# A nanobody against a Pseudomonadota polyketide cyclase

## The binding surface

The nanobody covered a patch of a Pseudomonadota polyketide cyclase that ran from a helix bearing aromatic, methionine and arginine side chains, across a short loop, to a group of strands. The target sequence may represent a single domain.

Target sequence: MSFMADDCVFEANAGPDVSGTVFRGRDEVRRGFMRAWQAFPDARWSDARHFISGDRGCSEWIFSGTGVDGKIIEVAGCDLFRFQGDKIAVKNSFRKHRS

Starting nanobody: QVQLQESGGGLVQAGGSLRLSCAASGNIDDLLATGWYRQAPGKERELVASINIFDNTLYADSVKGRFTISRDNAKNTVYLQMNSLKPEDTAVYYCAASGLFSFPPTLTRPSDVDYWGQGTQVTVSS

Predicted structure:
Amino acid sequence: MSFMADDCVFEANAGPDVSGTVFRGRDEVRRGFMRAWQAFPDARWSDARHFISGDRGCSEWIFSGTGVDGKIIEVAGCDLFRFQGDKIAVKNSFRKHRS
Amino acid sequence: QVQLQESGGGLVQAGGSLRLSCAASGNIDDLLATGWYRQAPGKERELVASINIFDNTLYADSVKGRFTISRDNAKNTVYLQMNSLKPEDTAVYYCAASGLFSFPPTLTRPSDVDYWGQGTQVTVSS
């Protein structure tokens, strides 16, 4: 699959920095994406809705899964995209926090 | 990109079994989930079963206990073992896949699928 640019950036929904943990380049981004399934092997994004405007896009969804500690997560979230041509240059992810 | 090739369809009597295979080739390192959808005449495609790279499986209620999805990473192939087949299982079965870099990276709705196979006919006679 070639939807992400070679110099793509993934800004995770959590991490130590203001933008969360930031992964750069396809190898780091692949590892960053895989963390969701490492934490939640049954991870699922449902009820997805999308829109695109120029070089920007958004996907809204419900994230759900069972953590390795057995706790269930179910939260709304979204990805904000910046495109470069027909590829994703930045994927900036957000999730609701339930307290 | 990614190519999905189905095999194993055919005609079978009710109560019988078939095993579908879906071989993946091309840039498959980023595939996350592979599954099977089916479409009966006049109906929409519906998810039958899926499996992800962590072996988490999902089945439609109508096939639970009768169908088993599995994968063989060495052959880049996903199998659907269909037992106790019923006439209502008659449909074209499509292999489907989603990649890690998709929006979203899931197999839920047919519109979320990144790659489709060509389909294989399964016909269950009474």

Numbering is sequential along each chain, not by an antibody scheme. The effect of each mutation was inferred from predicted structures, so neither structures nor outcomes were measured.

Initially, the binder's CDR1 (D30, L32), CDR2 (I53, F54) and part of CDR3 (L100, F101) lay along the target helix, while binder N52 and N56 met the loop at target P41. Further along CDR3, F103, P105 and R109 reached the strands and an adjoining loop. All mutations were in the binder, and each variant was compared with the baseline, the best design up to that point.

## CDR2 and the helix face

N56D was predicted to be damaging. Binder N56 had rested against target P41 and D42, and the variant could not be placed reliably on the target. Aspartate is about the size of asparagine but negatively charged, so repulsion from target D42 was a plausible cause.

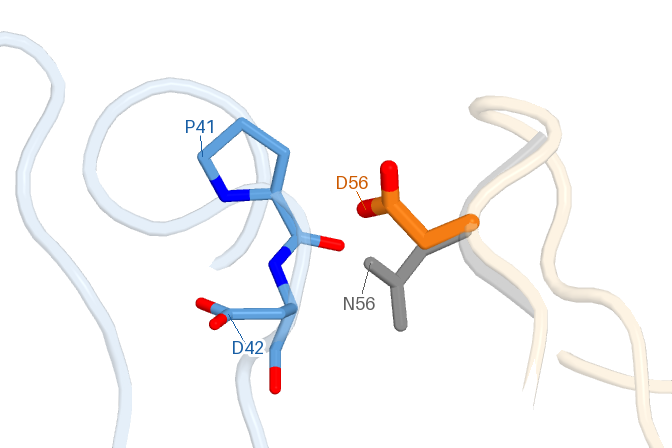
N56D laid onto the earlier pose near target P41 and D42, with the old side chain gray, the new one orange and target residues blue. In every panel, a dashed line is a polar contact in that particular model; a bond that most other predictions lack is treated as absent in the text.

The pair F54Y/S98G was also predicted to be damaging, and its binding pose was uncertain. Binder F54 had lain against target M34 and W37, whereas S98 in CDR3 had no consistent contact. A hydroxyl on a greasy surface or a more flexible CDR3 could have been responsible.

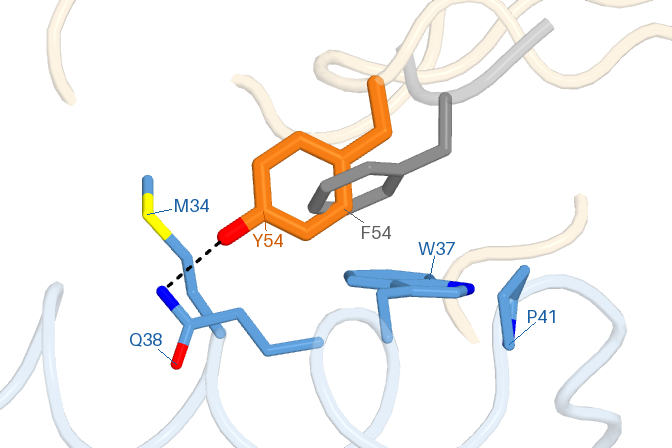
F54Y beside target M34, W37, Q38 and P41.

L32P/P105S was predicted to be tolerated. Binder position 32 lost its contact with target W37, and serine at 105 only grazed target W45, where proline had met both tryptophans. The nanobody adopted a different pose, so the result said little about either position in the original arrangement. The baseline was retained.

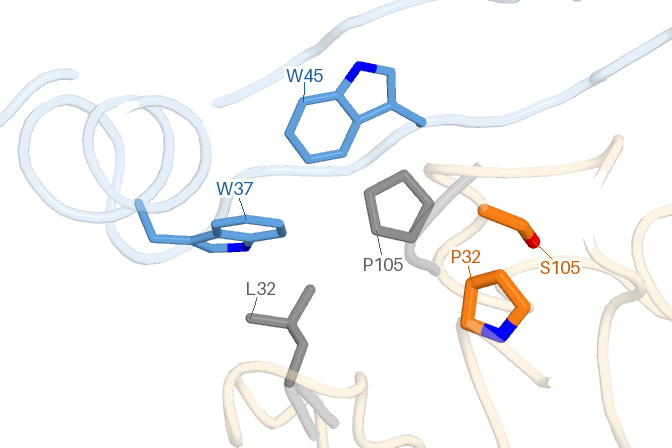
P105S and L32P with target W37 and W45.

For A33L/F54L, the predicted effect was advantageous, and this variant became the baseline. Binder L33 just reached target W37, which alanine had not, and L54 kept the contacts with target M34 and W37 while adding Q38. The pose shifted, bringing binder N52 and I53 against target W37 and binder L32 against target F33. Binder D30 lost its salt bridge to target R30, and N52 its hydrogen bond to the target P41 backbone. Closer nonpolar packing may have outweighed these losses, though neither mutation could be credited alone.

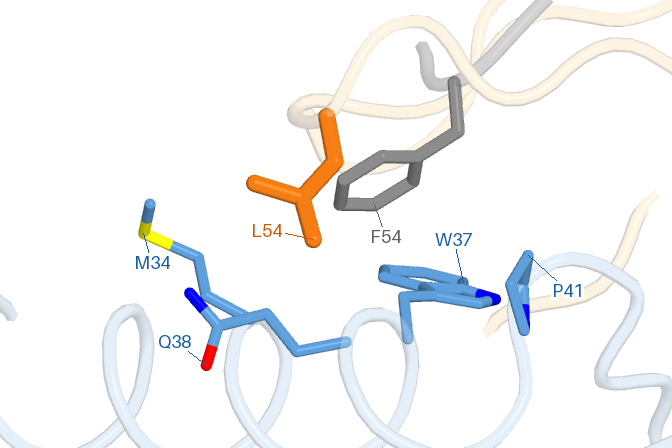
F54L among target M34, W37, Q38 and P41.

## Around the target's tryptophans

T106S was predicted to be advantageous and was carried forward. Binder T106 in CDR3 had both leaned on target W45 and hydrogen-bonded to its backbone, and serine kept only the bond. Removing the methyl group may have relieved crowding, but the contacts did not explain the gain.

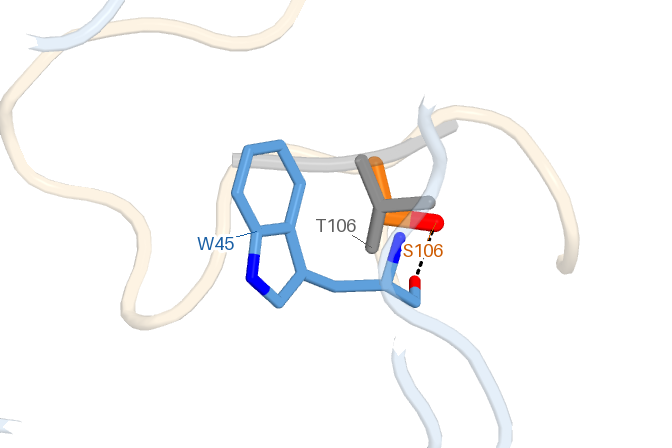
T106S next to target W45.

L54W came out as strongly damaging in the prediction. Tryptophan met target M34, W37 and Q38 as leucine had, and added P41. However, the pose shifted, separating binder I53 from target R30 and M34, and binder L32 from target F33. The bulky ring probably displaced its neighbors, a cost that the restored polar links to target R30 and P41 did not offset.

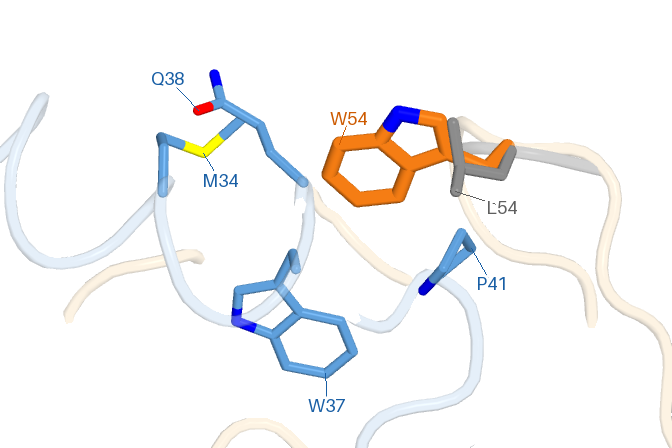
L54W with target M34, W37, Q38 and P41, the old binder laid onto the new pose.

At the same position, L54I was predicted to be advantageous and entered the baseline. Isoleucine traded target M34 for P41 while staying against W37 and Q38, and binder N52 replaced N56 in hydrogen-bonding to the target P41 backbone. Since leucine and isoleucine are isomers, the benefit probably came from shape, with branching near the backbone suiting the end of the helix.

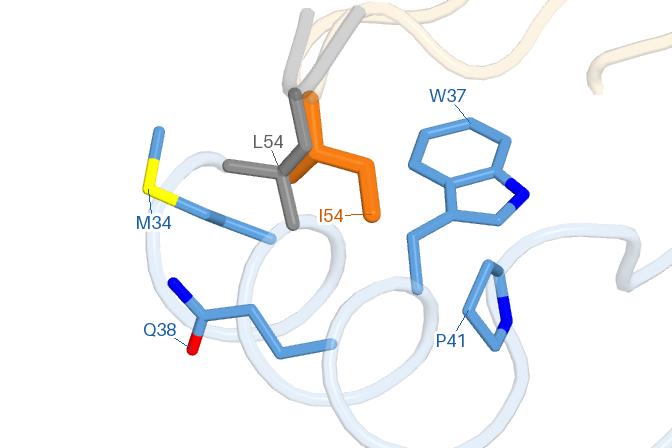
L54I among target M34, W37, Q38 and P41.

The prediction for P105V was damaging. Binder P105 now sat against target F33 and W45, and valine reached only F33. Proline's ring appeared to fit these aromatics better in this pose, and may also have held the CDR3 turn in shape.

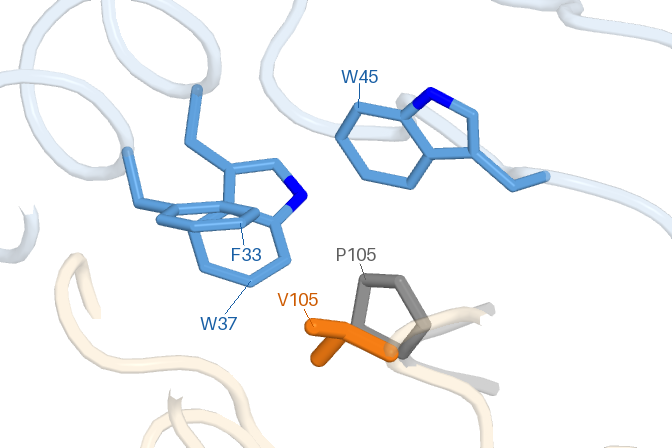
P105V near target F33, W37 and W45.

L33V was predicted to be damaging. Leucine and valine both contacted target W37, but binder I53 lost touch with target R30. The shorter side chain may have supported the neighboring loop less well, although the contacts offered only a weak explanation.

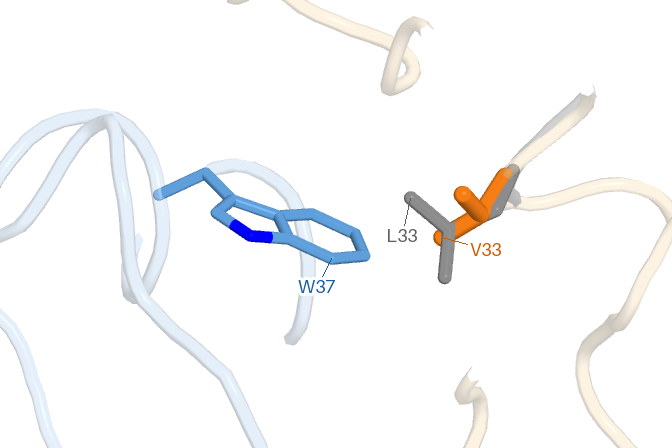
L33V beside target W37.

N56W was predicted to be tolerated, leaving the baseline unchanged. Tryptophan kept asparagine's contact with target P41 and extended to D42. This position evidently had room for a large neutral side chain but gained nothing from it.

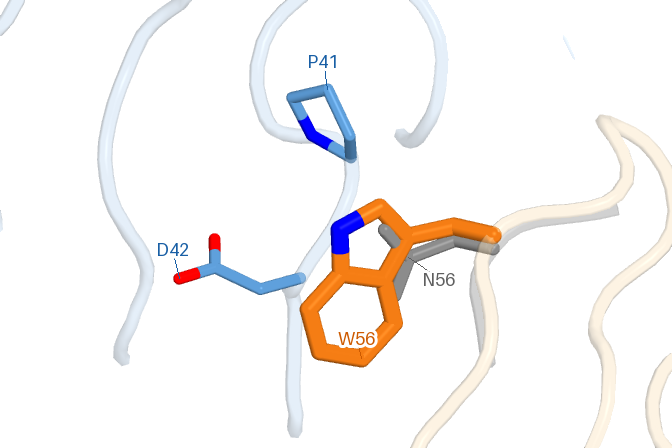
N56W beside target P41 and D42.

## The strand edge and the CDR1 rim

S102V/T108D was predicted to be advantageous and became the baseline. Binder T108 had only brushed target R44, whereas aspartate formed a salt bridge with it. Valine at 102 lightly touched target H50, where serine had made no lasting contact. Binder L100 moved from target V29 and R30 toward M4, and binder F103 gained contact with target M4 and a hydrogen bond from its backbone to target S59. The charge pair and the reseated loop were both plausible contributors.

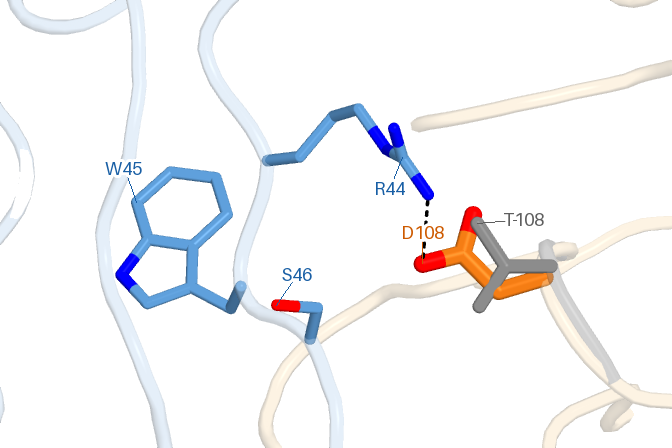
T108D with target R44, W45 and S46.

L31E was predicted to be damaging. Binder L31 had scarcely reached target R30, and glutamate bonded to it through the backbone without forming a salt bridge. Meanwhile binder F103 moved toward target H50 and away from M4, F33 and S59. The cost may have lain in this distant rearrangement, whose cause was unclear.

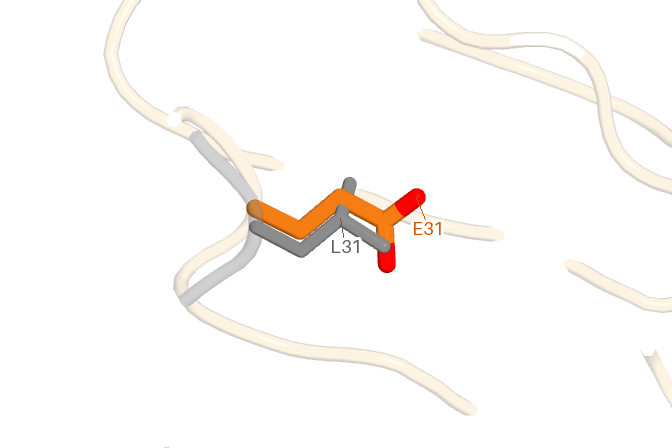
L31E, with no target residue close enough to be drawn.

For R109Y, the predicted outcome was damaging. Binder R109 had lain along target D47 and hydrogen-bonded to the backbone of target A48. Tyrosine made no stable contact, and binder F103 lost its backbone bond to target S59. Arginine's reach and positive charge probably suited this acidic loop.

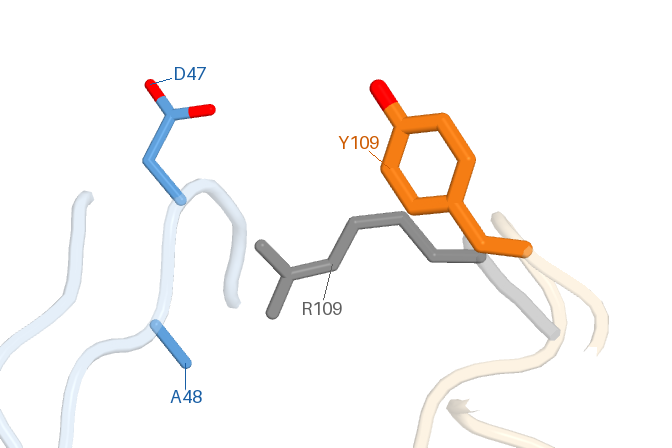
R109Y near target D47 and A48.

L31D/N52Y was predicted to be severely damaging, with no dependable pose. Binder L31 had been marginal to the interface, but N52 had nestled against target W37 and bonded to the target P41 backbone. Tyrosine may have been too large for that space, although the acid at 31 could also have contributed.

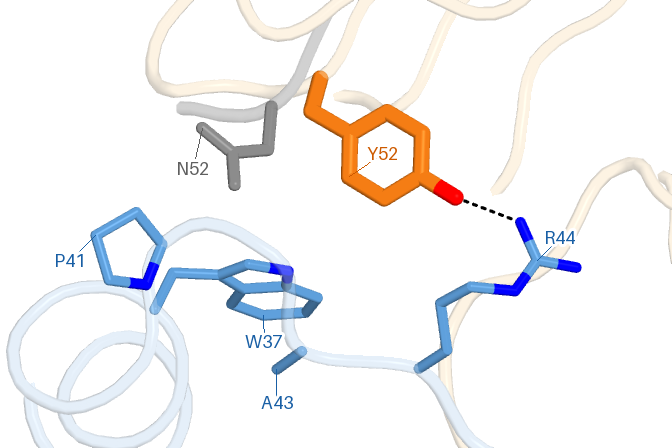
N52Y among target W37, P41, A43 and R44.

## The loop at target P41 and its flanks

N56T was predicted to be tolerated and was not adopted. Threonine kept the contact with target P41, hydrogen-bonded to its backbone and also touched D42. As with tryptophan, added contact at this position brought no clear benefit.

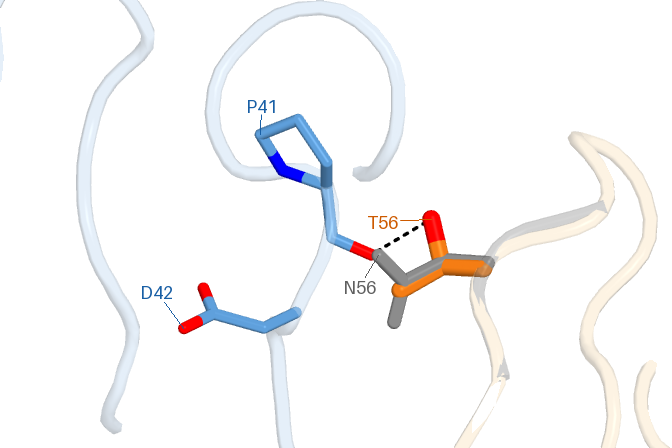
N56T beside target P41 and D42.

A heavily damaging effect was predicted for N52V/D108E. Glutamate preserved the salt bridge to target R44. Valine remained against target W37 but could not replace asparagine's hydrogen bond to the P41 backbone. Binder I53, I54 and P105 also lost contact with target W37, P41 and F33, respectively. This pointed toward position 52, without excluding strain from the longer acid.

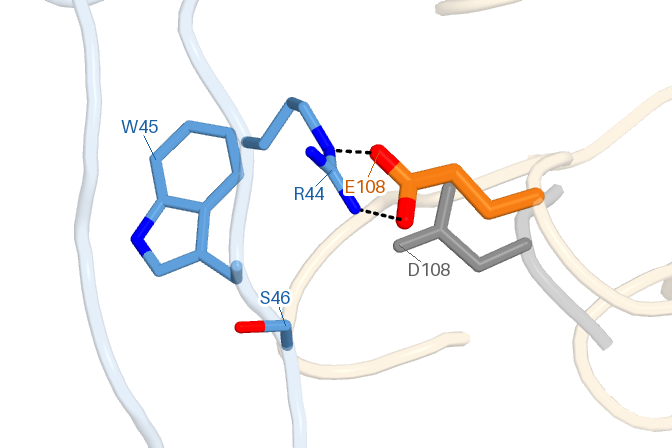
D108E with target R44, W45 and S46.

L58D/D108Y was predicted to be damaging. Binder position 58 lost its faint contact with target R44, and tyrosine at 108 lay against that arginine without a salt bridge. Binder V102 gained target F81 and I88, but L100 and F103 left target M4. Loss of the charge pair was a likely factor, and the new acid at 58 did not replace it.

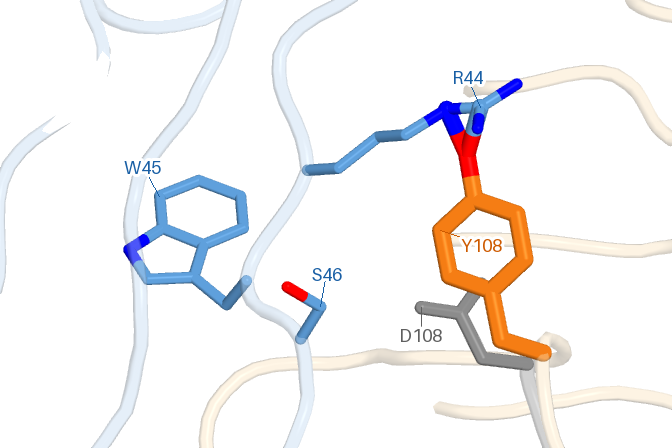
D108Y with target R44, W45 and S46.

R109F was predicted to be damaging. Like tyrosine, phenylalanine gave up arginine's contacts with target D47 and A48, and binder F103 lost its hold on target M4, F33 and S59. The two aromatic substitutions together suggested that R109 helped position the rest of CDR3.

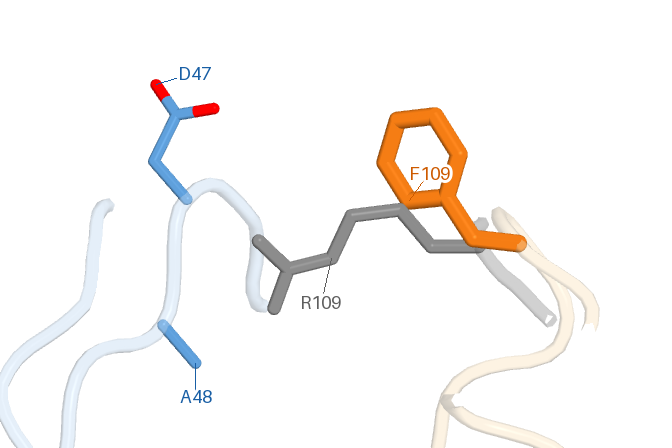
R109F near target D47 and A48.

I54R/L100F was predicted to be highly damaging. Arginine at 54 hydrogen-bonded to the target W37 backbone but lost Q38. Phenylalanine at 100 kept target F33 and exchanged M4 for M1, R30 and M34. The pose shifted, breaking binder D30's salt bridge to target R26 and pulling binder L33 and N52 off target W37. Either larger side chain could have pushed the binder out of place.

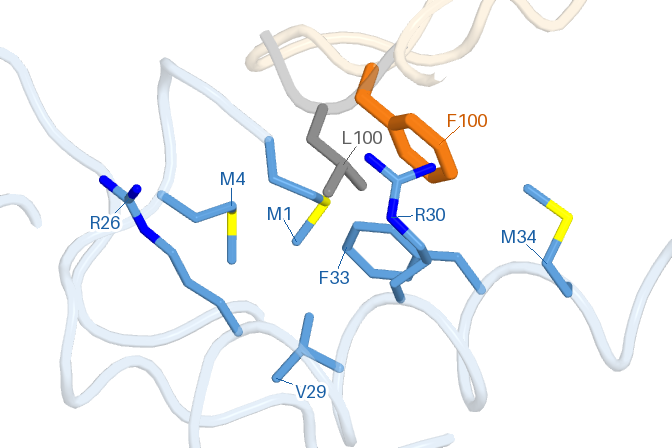
L100F among target M1, M4, R26, R30, F33 and M34.

## The resulting complex

The best design was the baseline established by S102V/T108D. Relative to the start it carried A33L/F54I/S102V/T106S/T108D, and it was predicted to bind far better, with a confidently modelled interface.

Final nanobody: QVQLQESGGGLVQAGGSLRLSCAASGNIDDLLLTGWYRQAPGKERELVASINIIDNTLYADSVKGRFTISRDNAKNTVYLQMNSLKPEDTAVYYCAASGLFVFPPSLDRPSDVDYWGQGTQVTVSS

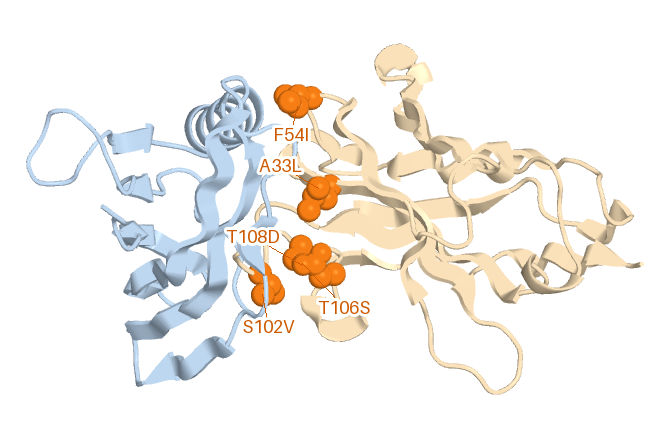
The whole final complex, with the target pale blue, the binder pale orange and the side chains that differ from the start as orange spheres.

## What this target wants

On the helix, the predictions favored medium-sized aliphatic residues around target W37, supplied by binder L32, L33, I53 and I54. Isoleucine was preferred to leucine at 54, and leucine to valine at 33. Binder N52 combined contact with target W37 and a hydrogen bond to the P41 backbone. Both variants that replaced it fared very poorly, though each carried a second mutation.

In CDR3, the favored design set binder F103 among target M4, F10, F33, F81, I88 and K91, with L100 against target M4 and F33. Proline was preferred to valine at 105, between target F33 and W45, and serine to threonine at 106. Around this nonpolar center, the predictions favored matched charges: binder D30 with target R26, binder D108 with target R44, and binder R109 beside target D47 and the A48 backbone.

The predictions argued against tryptophan at binder position 54, aromatics at 109, and an acid at 31 or 56, although 56 accepted neutral residues of very different sizes. Extra contacts at a mutated position were a poor guide, and the predictions tended to favor changes that left the packing around target W37 and binder F103 intact.